Client: A lone histidine sits among many acidic residues at this site on a type II toxin-antitoxin system HicB family antitoxin from Methanosarcinaceae. What does an antibody Fv need there?

The target is: MVREFTVVIEQDEDGIYVASVPELEGCHTQAETLDELNVRVREAIELYLDVMSEEDNEKHLDFIGIQKVRVGV

The starting Fv is: VH: QVQLQESGPGLVKPSETLSLTCTVSGGSGRVAAISWIRQPPGKGLEWIGYIFVGGRIQYNPSLKSRVTISVDTAKNQFSLNLNSVTAADTAVYYCARLTSLEKDGRYSYSGLLVWGQGTPVTVSS VL: DIVMTQSPLSLPVTPGEPASMSCRSSQSLRYIFGNYLLDWYLQKPGQSPQLLIYLASSLVSGVSDRFSGSGSGTNFTLKISRVEAEDVGVYYCMQNRNTPYTFGPGTKVDIK

Structure prediction before any mutation:
Amino acid sequence: MVREFTVVIEQDEDGIYVASVPELEGCHTQAETLDELNVRVREAIELYLDVMSEEDNEKHLDFIGIQKVRVGV
Amino acid sequence: QVQLQESGPGLVKPSETLSLTCTVSGGSGRVAAISWIRQPPGKGLEWIGYIFVGGRIQYNPSLKSRVTISVDTAKNQFSLNLNSVTAADTAVYYCARLTSLEKDGRYSYSGLLVWGQGTPVTVSS
Amino acid sequence: DIVMTQSPLSLPVTPGEPASMSCRSSQSLRYIFGNYLLDWYLQKPGQSPQLLIYLASSLVSGVSDRFSGSGSGTNFTLKISRVEAEDVGVYYCMQNRNTPYTFGPGTKVDIK
């Protein structure tokens, strides 16, 4: 069975790519290239699911979108 | 609760192939990835490689031309084959589970948390 | 390849006293969120290695809080606040930032 996960990719000031997986709280990885990042995010998800309880798997939110919101501070 | 057990022949003749299995037992969780590590007598630890059930395999370049790591998910078994062995391949061979470890609410790292007991292999005529 | 070195290679200790050992990497082990991909393992006589500390300073659950790790970049330290007889063995640092993953040569801790 194949499951789909949303991956958010960001790049830090040193050019390192960082991936996070919103559906999996706390799941992150990094790499120096996007090609390597794609491999490492799959690995990170697989290892995360190893430690996740079956009940956590049943409680998920559907991804709808990402937006930027401006707030005066 | 996951347990790992290495098995295979303890004695292998030079130029032949060393074949080991790592059998996963216990626990209800899956094992997504393992590493193979070896330790020659009286010496330090050498990482051989890792495999993810999802398909990624990486080998230590020092062994890459001779080593194959594989998984049989139906049997919950990981395998190591090392071709053309010499006395330098005499070692205790370990398998170890890569496990996500939490820090500050994040699971951004994995370590070798669960190890098998190790299986000694001697390469000798 | 990232080369790992450790000092001292042999560390005789007295029970009840503190102990300290170091590990150095040939390249930075920096990772996201201010972490470093440096682990410490203890191999007691006749046993498999056991993970003590991950991400340079995080203690594995169930490991005595007498152990602590610190460091950054390329320079890392493992400390034992009060040595016990059960702490005897070889301590290895390991990096898993880049393949091939590499271990240091070990610090052998023995009772004087």

Consultant: Every structure and binding outcome here is a computer prediction, not a measurement. Numbering is sequential along each chain. That histidine, target H28, meets light-chain F33 and heavy-chain R106 and S108, while light-chain I32 lies against the same strand. CDR-H2 faces a target helix bearing E43, E46 and L47, and heavy-chain A32 and R97 engage D50 further along it. Each step is compared with the parent, the best design so far.

Client: Is binding lost with heavy-chain R30M?

Consultant: No, the prediction is a gain, and this becomes the parent. The CDR-H1 arginine only grazes target L49 and D50, and methionine only grazes D50. Such faint contacts don't explain the improvement.

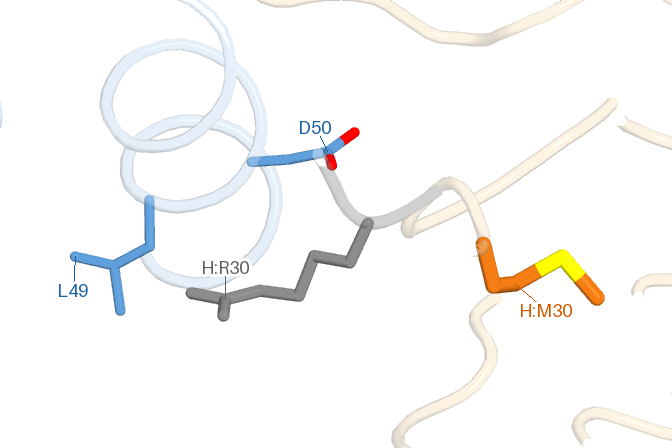
Heavy-chain R30M near target L49 and D50, with the old side chain gray, the new one orange and target residues blue. Here and below, any dashes link polar atoms that lie close in one sampled model; only those that persist from model to model count as bonds in the text.

Client: How does light-chain R30H bind compared with the parent?

Consultant: About as well, in the prediction, so the parent stays. This CDR-L1 position gives up its salt bridge to target D14 and merely brushes target Q30. Light-chain Y31 gains a hydrogen bond to target T29, which may compensate.

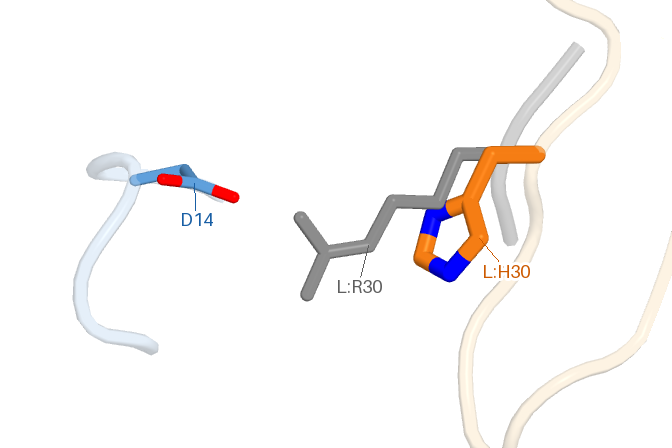
Light-chain R30H with target D14.

Client: I'm deciding whether to order heavy-chain A33L. Is it better or worse?

Consultant: Far worse; predicted binding drops sharply. The CDR-H1 alanine just reaches target L47, and with leucine the antibody can't be placed reliably. The position probably lacks room for a larger, branched side chain.

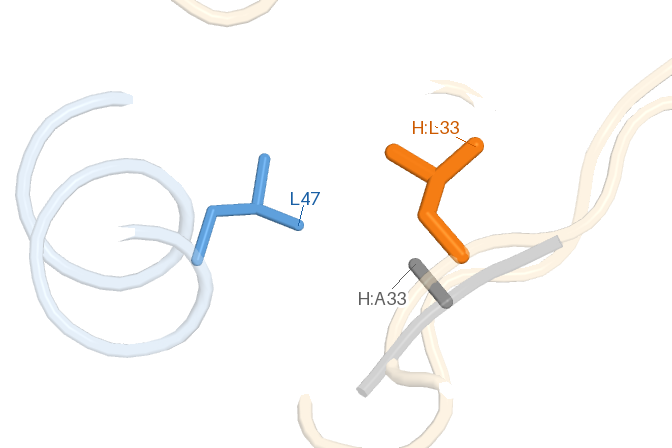
Heavy-chain A33L with target L47.

Client: Does light-chain F33N cost any binding?

Consultant: Yes, modelled binding declines. The CDR-L1 phenylalanine rests against target H28, whereas asparagine finds no lasting contact. Light-chain I32 also loses its packing against target T29. A broad ring seems to cover the histidine in a way a small amide cannot.

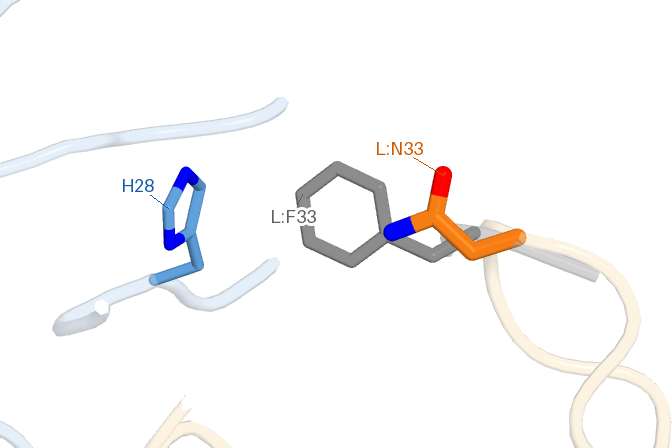
Light-chain F33N with target H28.

Client: Describe how heavy-chain S108K compares with the parent.

Consultant: It is expected to bind much as the parent does, and isn't kept. Serine lies against target H28; lysine instead meets target G26 and Y48, taking over the backbone hydrogen bond to G26 from heavy-chain Y107. That tyrosine moves onto H28, heavy-chain S100 and R106 lose contacts, and CDR-L1 gains hydrogen bonds. CDR-H3 appears to shift, with gains and losses cancelling.

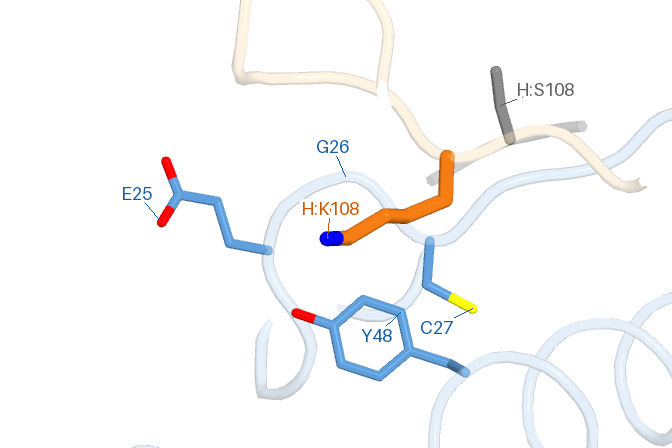
Heavy-chain S108K with target E25, G26, C27 and Y48, the old binder laid onto the new pose.

Client: Would heavy-chain Y50G be a better or worse one to order?

Consultant: Much worse; computed binding falls steeply. The CDR-H2 tyrosine hydrogen-bonds to target E43, and the glycine variant has no dependable bound arrangement. Removing the whole side chain sacrifices that bond and may also leave the loop poorly supported.

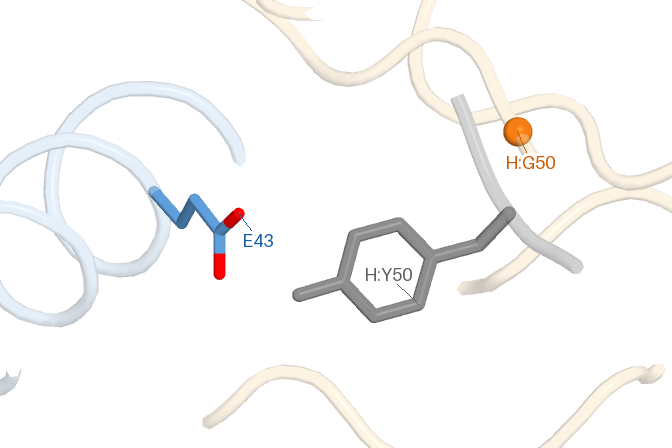
Heavy-chain Y50G with target E43.

Client: Is binding lost with light-chain N98W?

Consultant: Yes, it is predicted to decline. The CDR-L3 asparagine has no consistent target contact, while tryptophan presses against target E32. An added contact need not help: a bulky ring may screen a carboxylate from water without balancing its charge.

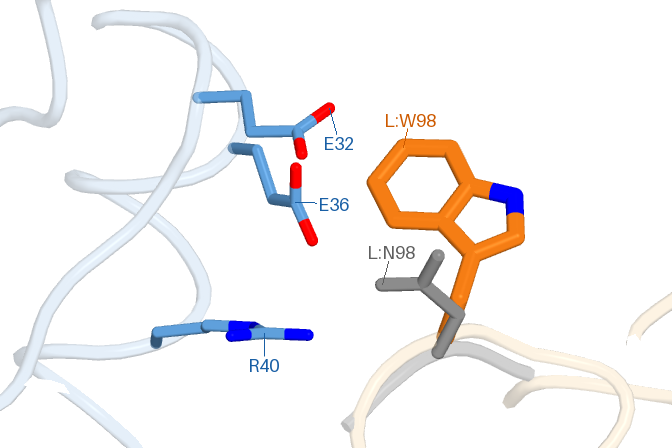
Light-chain N98W with target E32, E36 and R40.

Client: How does heavy-chain F52I bind relative to the parent?

Consultant: More weakly, by the prediction. In CDR-H2, both phenylalanine and isoleucine sit against target E43, E46 and L47, and light-chain R30 even gains a backbone hydrogen bond to target Q30. The contacts alone don't explain the loss, though a flat ring may fit this helix face more closely.

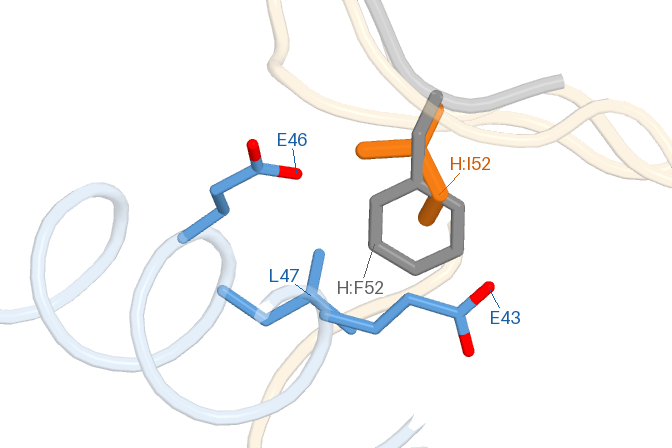
Heavy-chain F52I with target E43, E46 and L47.

Client: I'm considering light-chain Y31A. Better or worse?

Consultant: Neither; predicted binding is about the same, and the parent stays. The CDR-L1 tyrosine leans on target Q30, which alanine hardly reaches, and light-chain I32 loses contact with target T29. The ring apparently contributes little.

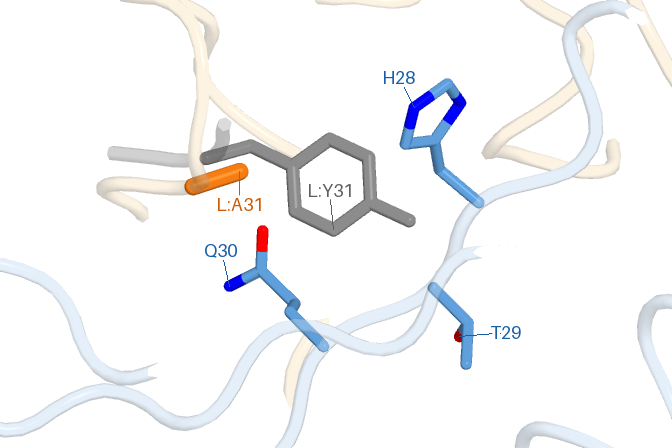
Light-chain Y31A with target H28, T29 and Q30.

Client: Does binding suffer with light-chain Y31L?

Consultant: No, it's preserved in the model, though the change isn't adopted. Leucine keeps the contact with target Q30 and adds target R40. Meanwhile light-chain R30 loses its salt bridge, light-chain I32 loses its packing with target V18 and hydrogen bond to Q30, and light-chain R97 nears the like-charged R40. This region seems to tolerate some rearrangement.

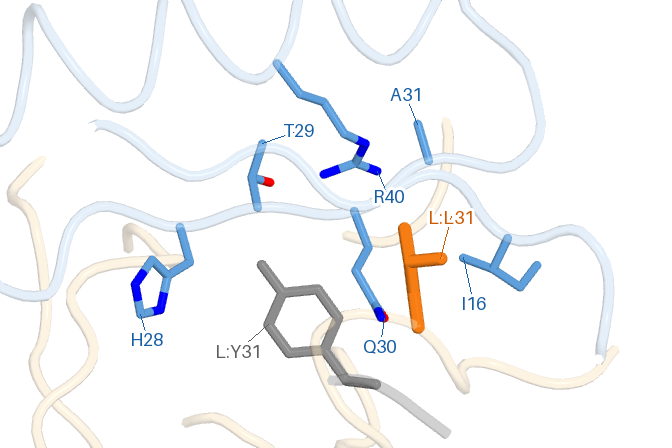
Light-chain Y31L with target I16, H28, T29, Q30, A31 and R40.

Client: Describe the binding of heavy-chain F52H against the parent's.

Consultant: It is predicted to be far weaker. Phenylalanine covers target E43, E46 and L47, but histidine yields no trustworthy placement. A ring alone seems insufficient; this one is smaller and more polar, probably a poor partner for that leucine.

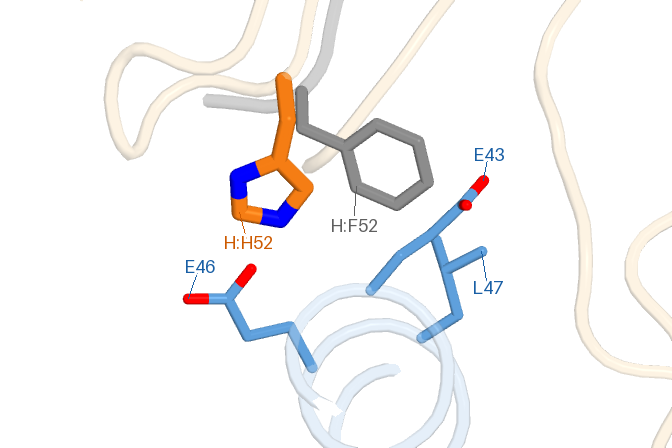
Heavy-chain F52H with target E43, E46 and L47.

Client: If I order heavy-chain F52Y, should I expect better or worse?

Consultant: Neither; expect about the same binding, so phenylalanine stays. Tyrosine retains target E43 and L47 but not E46. Elsewhere some packing disappears, while CDR-L1 gains hydrogen bonds and a salt bridge to target D12. Keeping the six-membered aromatic ring plausibly preserves the fit.

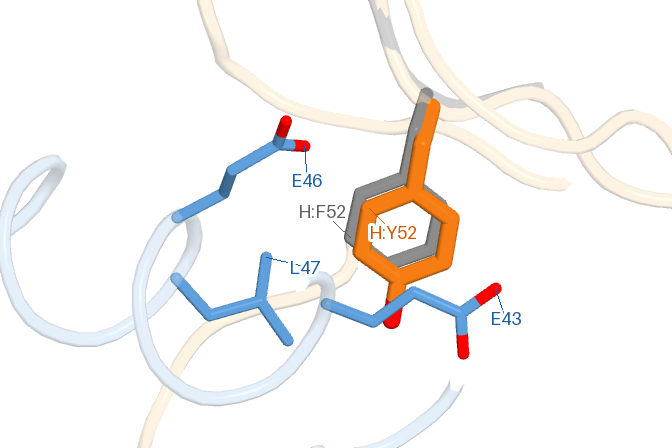
Heavy-chain F52Y with target E43, E46 and L47.

Client: Is binding lost with heavy-chain F52V?

Consultant: Yes, predicted binding declines severely. No convincing complex emerges, so new contacts can't be read. Valine is probably too short to span target E43, E46 and L47 as phenylalanine does, which fits the milder loss with the larger isoleucine.

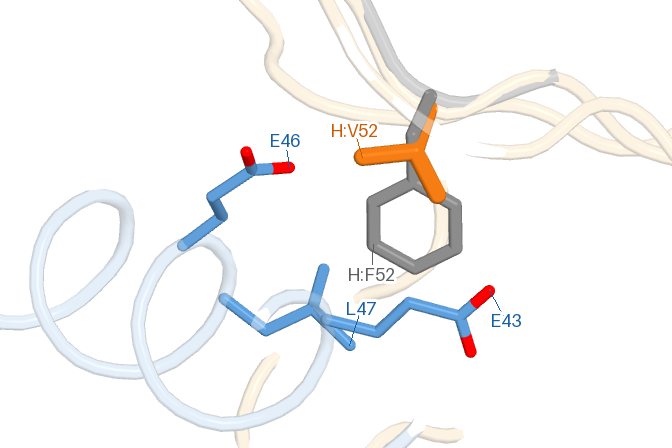
Heavy-chain F52V with target E43, E46 and L47, the variant laid onto the earlier design's pose.

Client: How does light-chain N98E compare with the parent?

Consultant: It binds more tightly in the prediction, and joins heavy-chain R30M in the new parent. Neither asparagine nor glutamate holds a steady contact from this CDR-L3 position, although heavy-chain A32 gains packing against target E46. Longer-range attraction to target R40 is conceivable, but the contacts don't establish a cause.

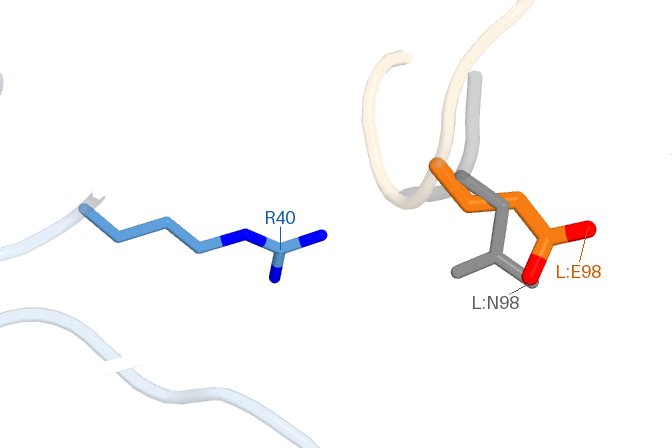
Light-chain N98E with target R40.

Client: On this parent, is heavy-chain A33L a better or worse order?

Consultant: Far worse again; modelled binding drops heavily. Alanine's glancing contact with target L47 gives way to a complex with no reliable geometry. The same result in both backgrounds strengthens the inference that space here is tight.

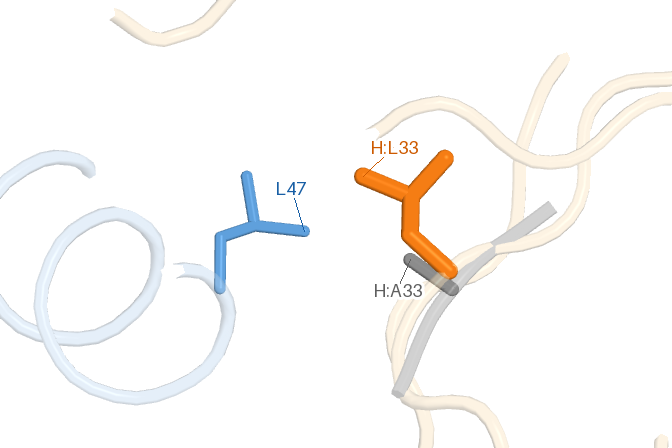
Heavy-chain A33L with target L47.

Client: Does heavy-chain R56S lose binding?

Consultant: No, it is predicted to gain, and the change is carried forward. The CDR-H2 arginine forms salt bridges with target E36 and E43 and touches V39, but also sits near the target's positive R40. Serine nestles against E43 and hydrogen-bonds to it. Heavy-chain Y50 gains packing and a hydrogen bond there too, and heavy-chain F52 gains contact with target E46. Less bulk and repulsion may let the loop settle, outweighing the lost salt bridges.

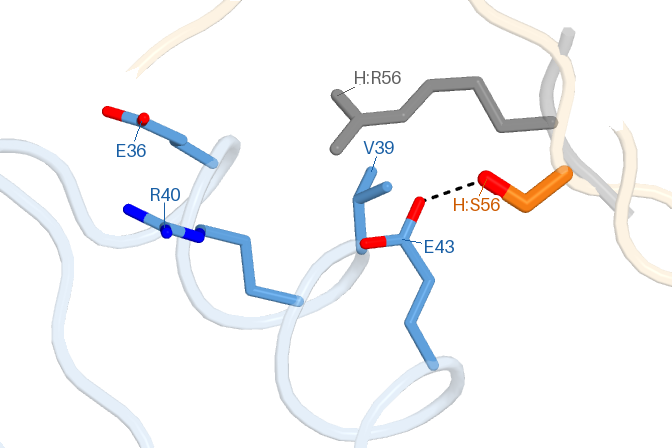
Heavy-chain R56S with target E36, V39, R40 and E43.

Client: Describe how heavy-chain A32K binds beside that parent.

Consultant: Far more weakly, as computed. The CDR-H1 alanine touches target D50 and makes a backbone hydrogen bond to it. Lysine keeps the packing but loses the bond, and forms no salt bridge despite the acids nearby. Its length may push the backbone out of position.

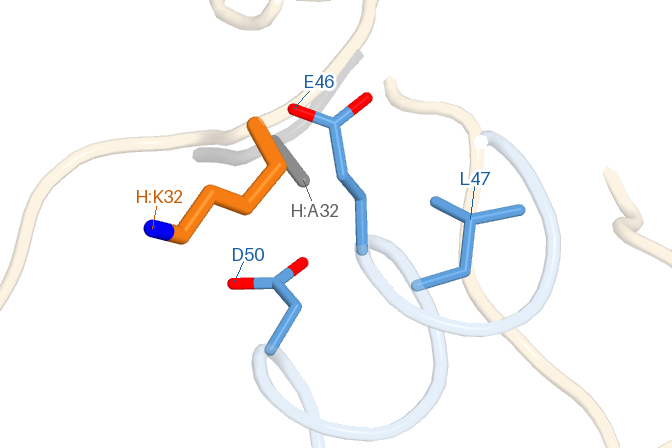
Heavy-chain A32K with target E46, L47 and D50.

Client: I'm weighing light-chain R97Y. Does it bind better or worse?

Consultant: Neither; the prediction is about level, so the parent stands. In CDR-L3, a salt bridge to target E32 becomes a hydrogen bond, and the backbone hydrogen bond to target R40 persists. A neutral donor appears to serve as well as a charged one.

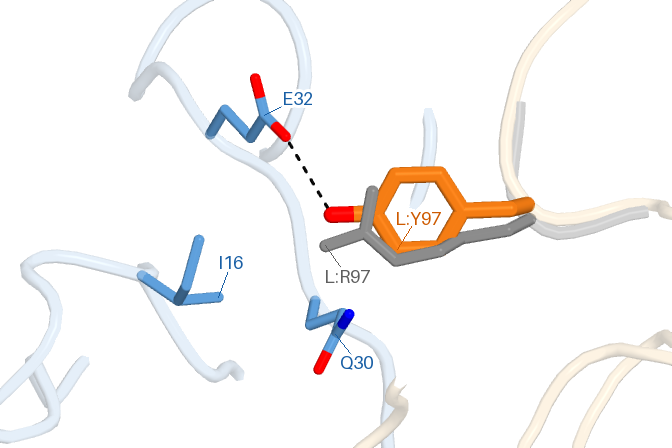
Light-chain R97Y with target I16, Q30 and E32.

Client: Which design comes out best overall?

Consultant: Heavy-chain R30M/R56S with light-chain N98E. Its predicted binding is far better than the starting design's, with moderate confidence in the modelled interface.

Its sequence is: VH: QVQLQESGPGLVKPSETLSLTCTVSGGSGMVAAISWIRQPPGKGLEWIGYIFVGGSIQYNPSLKSRVTISVDTAKNQFSLNLNSVTAADTAVYYCARLTSLEKDGRYSYSGLLVWGQGTPVTVSS VL: DIVMTQSPLSLPVTPGEPASMSCRSSQSLRYIFGNYLLDWYLQKPGQSPQLLIYLASSLVSGVSDRFSGSGSGTNFTLKISRVEAEDVGVYYCMQNRETPYTFGPGTKVDIK

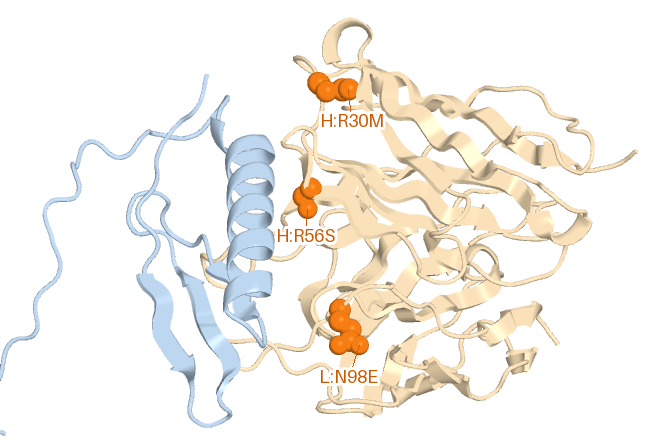
The whole final complex, target pale blue and binder pale orange, with side chains that differ from the start as orange spheres.

Client: So what does this target want from a binder?

Consultant: Along the target helix carrying E43, L47 and D50, the predictions favor close fit over added positive charge. That means tyrosine at heavy-chain 50, phenylalanine or tyrosine at 52, serine over arginine at 56, and small alanines at 32 and 33. At target H28 they favor the ring of light-chain F33. Light-chain I32 and heavy-chain R97 and Y107 also carry modelled contacts, though no step tests them directly.

Methionine at heavy-chain 30 and glutamate at light-chain 98 are favored for unclear reasons, while light-chain 30, 31 and 97 and heavy-chain 108 tolerate the changes tried. The predictions argue against bulk at heavy-chain 32 or 33, tryptophan at light-chain 98, and replacing the aromatics at heavy-chain 50 and 52 or light-chain 33 with smaller side chains.